# A nanobody against an Inhella thioredoxin family protein

The surface this nanobody covers, on a thioredoxin family protein from Inhella, is mostly loop with a little helix. Acidic side chains run across it, interspersed with aliphatic and aromatic ones. Every structure and every effect on binding described here is computed, not measured.

The target sequence: MNPETPLDLYCLCAAWCGTCRGYEQVLQAVAAQRPGVRIHWVDIEDQAERVGDVDVETFPTLLLAEAKVIRFFGPVLPHEASVLQLLDRAHDWLVTDPEATHLLTRLRAAD

The starting nanobody: QVQLQESGGGLVQAGGSLRLSCAASGNPSILRLMGWYRQAPGKEREFVAAIASSGITYYADSVKGRFTISRDNAKNTVYLQMNSLKPEDTAVYYCASGYRRYWGQGTQVTVSS

The two are predicted to dock like this:
Amino acid sequence: MNPETPLDLYCLCAAWCGTCRGYEQVLQAVAAQRPGVRIHWVDIEDQAERVGDVDVETFPTLLLAEAKVIRFFGPVLPHEASVLQLLDRAHDWLVTDPEATHLLTRLRAAD
Amino acid sequence: QVQLQESGGGLVQAGGSLRLSCAASGNPSILRLMGWYRQAPGKEREFVAAIASSGITYYADSVKGRFTISRDNAKNTVYLQMNSLKPEDTAVYYCASGYRRYWGQGTQVTVSS
């Protein structure tokens, strides 16, 4: 892991999903323990144009990016330990799915 | 393009039932997560229920136990079974797709006391 390259963690959630309530607090606690991680909360309905036609039906769903490289894209159990483990193993993963790549592009264009 | 067509609305007495249908057509990728929303006069549009293509369902607290969302993927149709209706359920009900990017025209549900 290059310590000078930040990790961007995008969380796709919906306000009406029960597991999403309180999850932002979980992610903030994670960020406090991993200073090189930037948290981006994305409400799939309020920010629907950013999300686009991506195939996300389960929430929360995380997209973890290191620069232009996608390290993870998928649902994650809403526990602090699960997210910390994901971050610590980020370099073990490479996602090349065009849908994930297009999503990252849209998310960053809006940043 | 996505087209959503609601049907099944009407007038019903409190305690009664209605079944709404939403026939969908267009790009299959935007028909994966579909839902129902409603808007009463003078109020903001609010979430009612959603269903994934896998069958996972989500409900607003105000309708849990009374409403059931379902889908028939072969027909690209989503249903909302509404039981134990209350006057407070009176609203125009909208079918939505694409995380609320695409809407139907709405169908009126009126629950008389």

Residues are numbered sequentially along each chain, not by an antibody scheme. Each step mutates the best design so far, the parent, and is compared with it.

## The loops around target residues 53 to 59

Does an S29A+R32Q+Y99F variant outperform the parent in predicted binding? In the binder, S29 grazes target D53, R32 forms salt bridges with target D55 and E99, and Y99 packs against target I44 and V51 while hydrogen bonding to the backbone of V54 and V56. No, it is predicted to underperform, and no reliable pose emerges. Losing the arginine's charge is a plausible cause, but the mutations are not separated here.

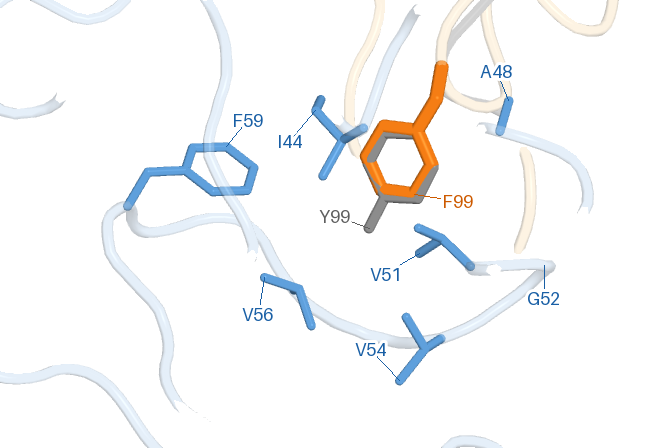
Y99F near target I44, V51, V54 and V56, with the old side chain gray, the new one orange and target residues blue, as in all close-ups. Throughout, dashed lines are the polar contacts of just the one model drawn; a bond that most other predictions lack is treated as absent in the text.

What's the verdict on A52N, where the binder's alanine rests against target E57? Neutral: predicted binding is about the same, so the parent stays. The asparagine hydrogen bonds to the backbone of E57, but binder Y58 loses its own bond to that backbone, and the exchange may simply cancel out.

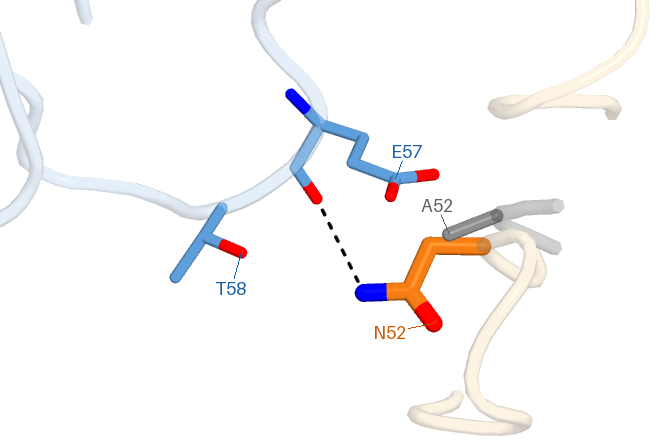
A52N beside target E57 and T58.

Assuming R32S+I56Q+R101M were built, would it beat the parent? Binder R32 pairs with target D55 and E99, and binder I56 brushes target T58. Binder R101 lies along target A48, E49 and G52 and pairs with D53. Probably not: it is predicted to fall far short, with no trustworthy pose. Stripping two arginines from an acidic interface is the likely cost.

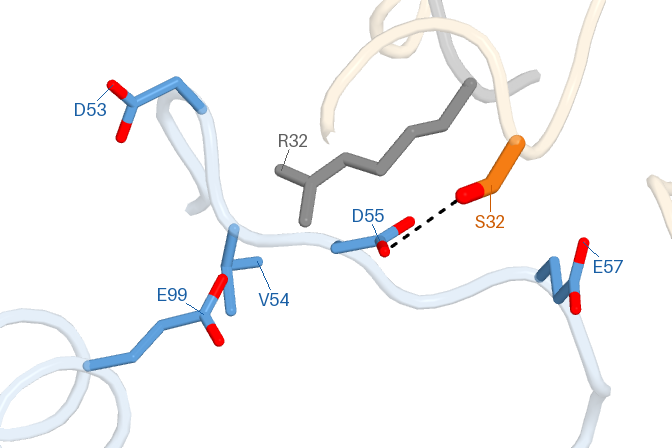
R32S near target D53, D55, E57 and E99.

Is it true that I30A+L33I+S53R would leave binding unaffected? Binder I30 packs against target D53, L33 against target W16 and F59, and S53 hydrogen bonds to target E57. Yes, the prediction is essentially unchanged, and the parent stays. A30 only grazes D53, and I33 keeps F59 but leaves W16. R53 holds E57 through a backbone hydrogen bond, without a salt bridge, while binder S54 also bonds to E57. Gains and losses could be masking each other.

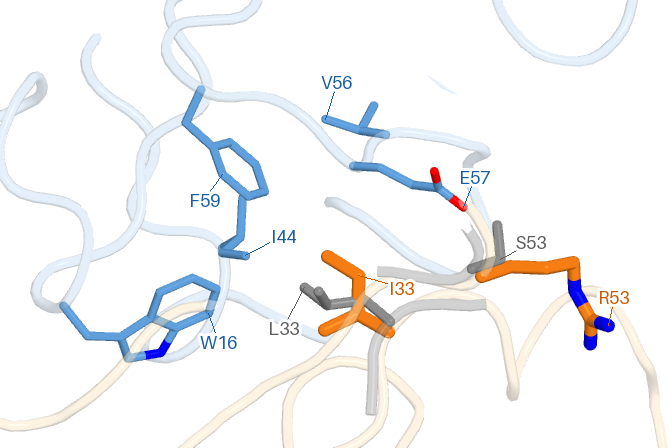
L33I and S53R near target W16, E57 and F59.

## Around target E45 and W16

Does S29E+I30V+R100E outperform the parent? Binder S29 and I30 sit by target D53, while R100 forms salt bridges with target E45 and D46. No, its predicted binding is far weaker, and the model cannot place it with confidence. Both new glutamates would face acidic residues, so repulsion is a reasonable inference, though no single mutation can be blamed.

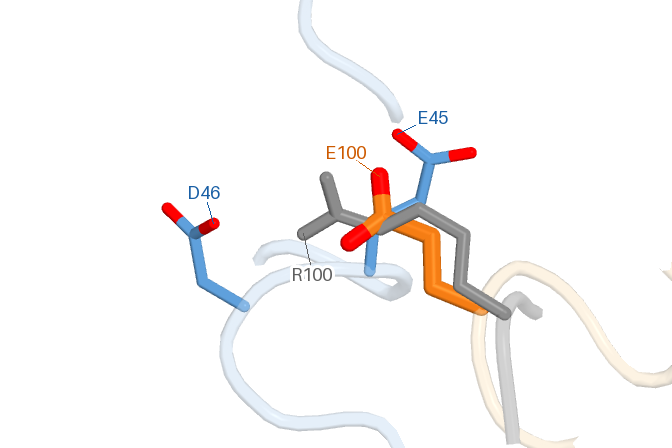
R100E by target E45 and D46, with the variant laid onto the earlier design's pose.

What's the verdict on A50Y, at a binder alanine that packs against target W16? Unfavourable, with weaker predicted binding and no dependable pose. Binder F47, L33 and Y58 already surround that tryptophan, so there is probably too little room for another ring.

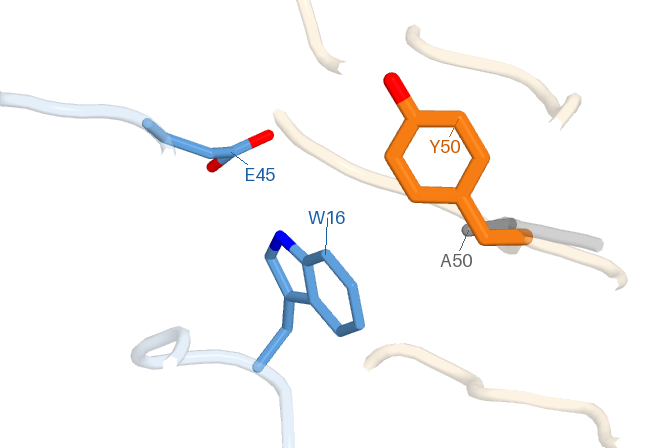
A50Y near target W16 and E45.

If L31F+L33F+A52S were made, would it beat the parent? Binder L31 has no steady contact with the target, L33 lies against target W16 and F59, and A52 against target E57. Most likely, yes: predicted binding improves, and this variant becomes the parent. F31 still makes no steady contact, F33 keeps the leucine's partners, and S52 hydrogen bonds to E57. Binder S53 and S54 gain hydrogen bonds to target D55 and E57 respectively, although R32 loses its salt bridge to D55. Fuller aromatic packing and a better polar fit may both contribute.

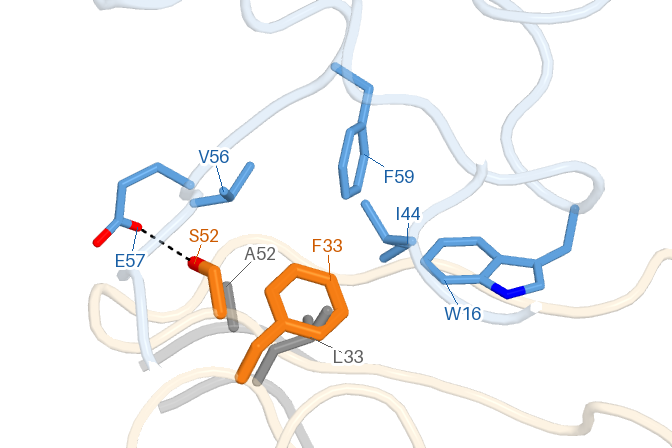
L33F and A52S near target W16, E57 and F59.

## The patch by target I44 and the rim by D53

Is it true that Y99F alone would leave binding unaffected? The binder's tyrosine packs against target I44, V51 and V56 and hydrogen bonds to the backbone of V54 and V56. No, binding is predicted to rise, and F99 is carried forward. The phenylalanine keeps I44 and V51 and gives up the hydrogen bonds. Perhaps the hydroxyl never repaid the cost of leaving water for a greasy site. The same mutation was in the first step, so that loss probably came from its companions, although the parent also differed.

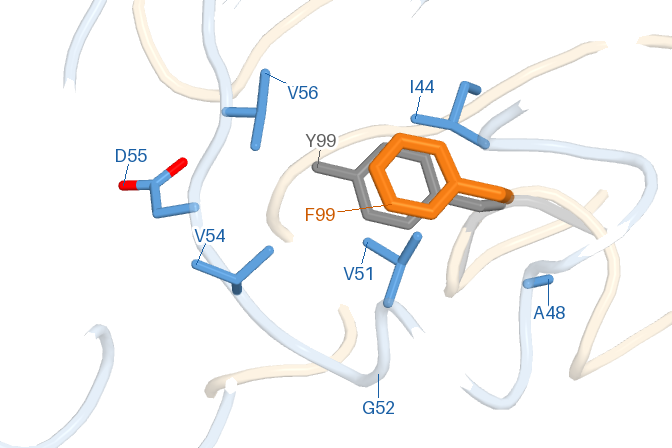
Y99F among target I44, V51, V54 and V56.

Does S29Q, at a binder serine that just reaches target D53, outperform the parent? No, they are predicted to perform alike, and the serine stays. The glutamine merely brushes target D53 and E99, which suggests that this position lies too far out for a neutral polar swap to matter.

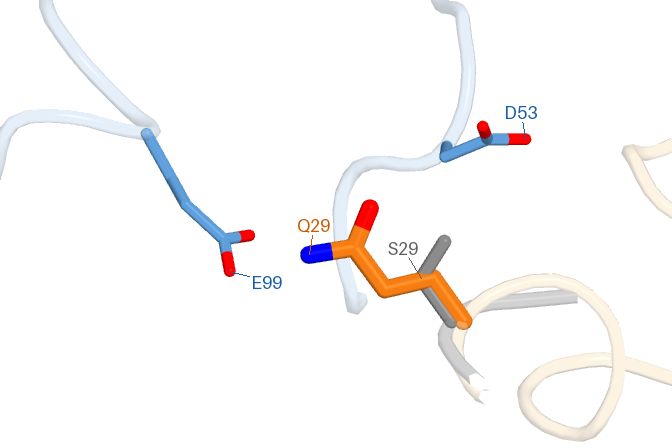
S29Q near target D53 and E99.

## The ridge from target D55 to F59 and its neighbours

What's the verdict on F33L, which returns the binder residue touching target W16 and F59 to its starting identity? Unfavourable: predicted binding is far weaker. Leucine touches the same partners, and binder S54 loses a backbone hydrogen bond to target E57, so the contacts hardly explain a drop this large. The ring may fill the space more completely. Tested alone, F33 clearly matters in this parent, and it stays.

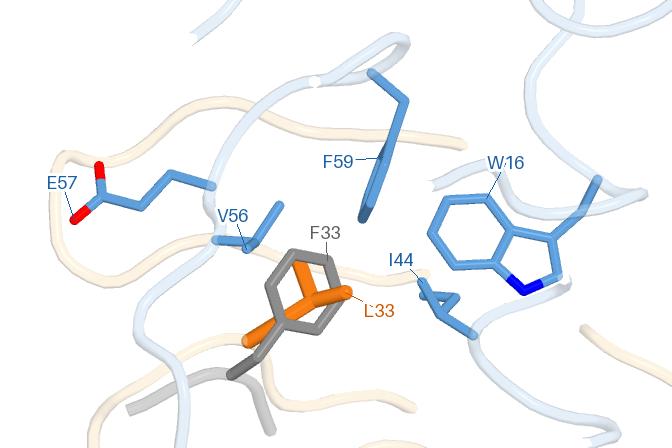
F33L near target W16, V56 and F59.

Would S53Y, once built, beat the parent, whose serine hydrogen bonds to target D55 and E57? Probably not; it is expected to fall short. The tyrosine makes only glancing contact with E57, and binder Y58 loses its bond to that residue's backbone. A bulky, uncharged ring seems a poor partner for these carboxylates.

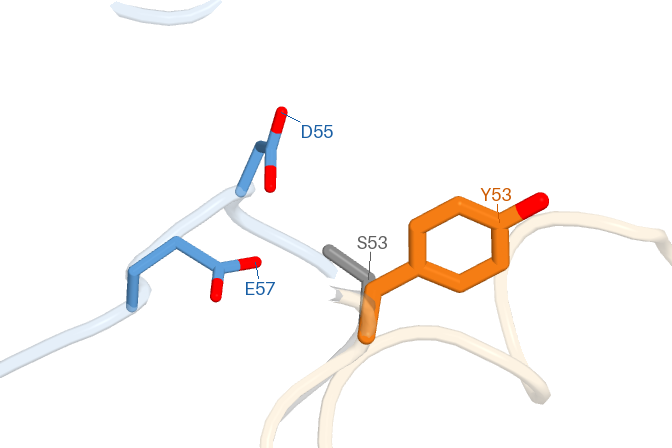
S53Y beside target D55 and E57.

Is it true that F99G, removing the binder ring that packs against target I44 and V51, would leave binding unaffected? No, binding is predicted to drop. Glycine only skims target E45. Binder F33 now reaches I44, but R32 loses its salt bridge to target E99 and S53 its hydrogen bond to D55. The ring probably both covers the hydrophobic patch and steadies the pose.

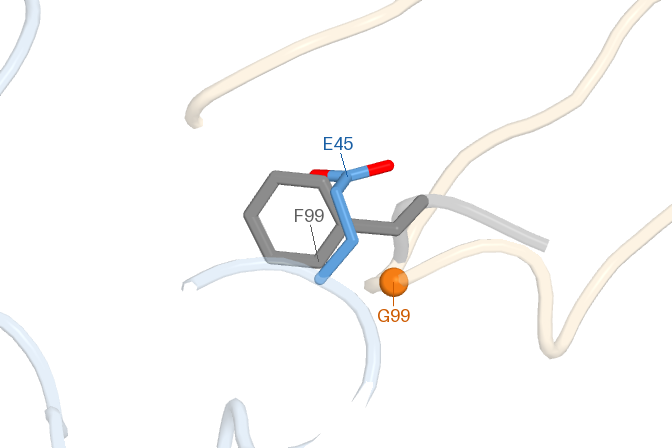
F99G near target E45, with the old binder laid onto the new pose.

Does S53R by itself outperform the parent? Again, the binder's serine hydrogen bonds to target D55 and E57. Yes, it is predicted to outperform, and it becomes the parent. The arginine forms salt bridges with both acids, and binder F33 adds packing against target V56 and E57. Since tyrosine did poorly here, charge and flexible reach probably count for more than size. In the fourth step, with different neighbours, R53 formed no salt bridges and its variant only broke even, so the benefit seems to depend on context.

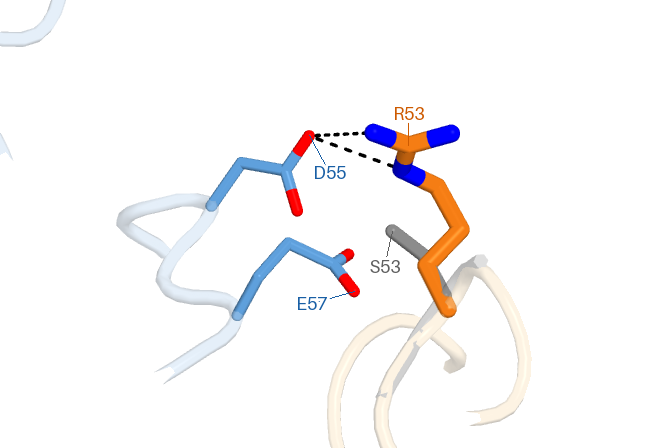
S53R beside target D55 and E57.

What's the verdict on S29G+S52R+Y58F? Binder S29 skims target D53, and S52 hydrogen bonds to target E57. Binder Y58 packs against target W16 and C17 and bonds to the backbone of E57. Unfavourable, with far weaker predicted binding and no credible pose. Arginine may crowd the serine's site, and phenylalanine lacks the tyrosine's hydroxyl, but these effects cannot be told apart. Adding positive charge is evidently no guarantee.

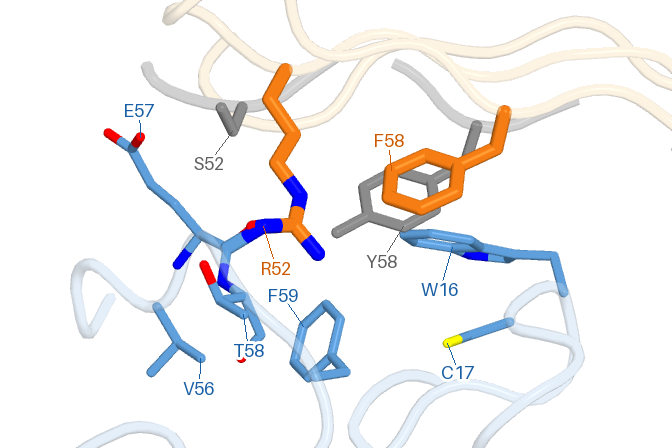
S52R and Y58F near target W16, C17, E57 and T58.

## The helix from target A48 to V51

Assuming S52M+F99V+R101K were built, would it beat the parent? Binder S52 bonds to target E57, and F99 covers target I44 and V51. Binder R101 lies along target A48, E49 and G52, bonding to the G52 backbone and pairing with D53. Probably not; the prediction puts it far behind. M52 packs against W16 and E57 without the hydrogen bond, V99 reaches only A48, and K101 pairs with E49 instead. Binder F33 also slips off target V56, E57 and F59. The damage is likely shared.

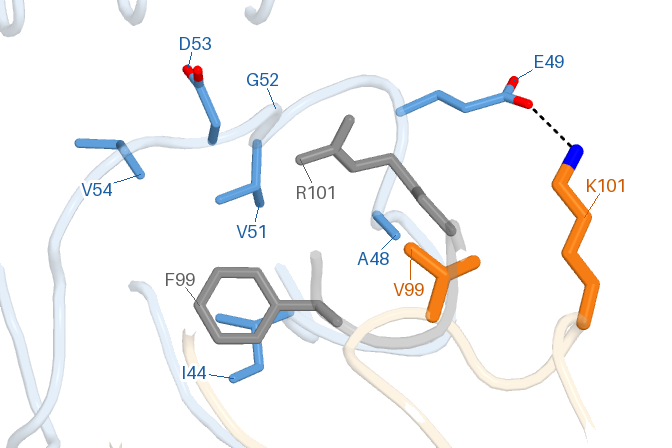
F99V and R101K near target I44, A48, E49, V51 and D53.

Is it true that R101H would leave binding unaffected, given that the binder's arginine stretches from target A48 to D53? No, predicted binding drops, and the arginine stays. Histidine packs against and hydrogen bonds to E49 alone. Like lysine, it misses G52 and D53, which suggests that arginine's long reach and guanidinium group both matter.

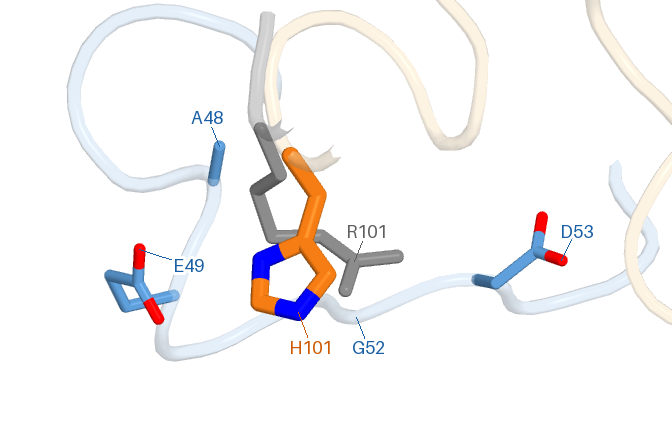
R101H near target A48, E49, G52 and D53.

## The whole interface

The best design overall carries L31F+L33F+A52S+S53R+Y99F. Its predicted binding is far better than that of the start, and its modelled interface is moderately confident.

Its sequence: QVQLQESGGGLVQAGGSLRLSCAASGNPSIFRFMGWYRQAPGKEREFVAAISRSGITYYADSVKGRFTISRDNAKNTVYLQMNSLKPEDTAVYYCASGFRRYWGQGTQVTVSS

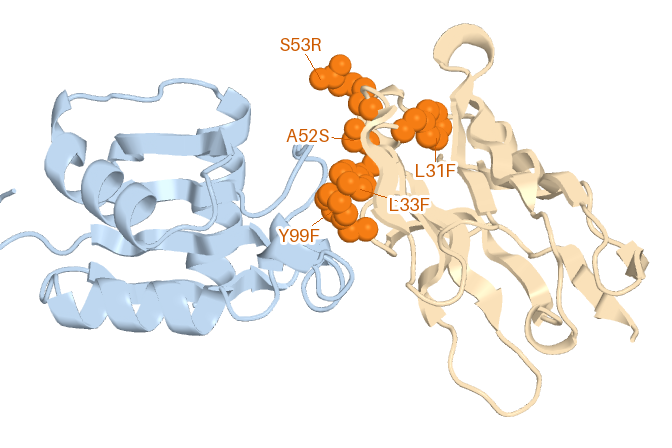
The final complex, with the target pale blue, the binder pale orange and side chains that differ from the start as orange spheres.

So what does this target want? The predictions favor phenylalanine at binder position 33, against target W16 and F59, and at 99, against target I44 and V51. Around W16 they favor keeping binder position 50 small, with F47 and Y58 alongside.

For the acids, they favor arginine at binder position 53, facing target D55 and E57, and at 101, reaching target D53. Binder R32 and R100 pair with target E99 and E45, and S52 offers a small hydrogen bond donor to E57, though these were changed in favor or away mostly in combination and their individual worth is less certain. F31 has no demonstrated role.

The predictions argue against tyrosine at binder positions 50 and 53 and against shrinking the side chains at 33 and 99. More tentatively, they warn against long side chains at 52 and against removing arginines or adding acids opposite this acidic surface.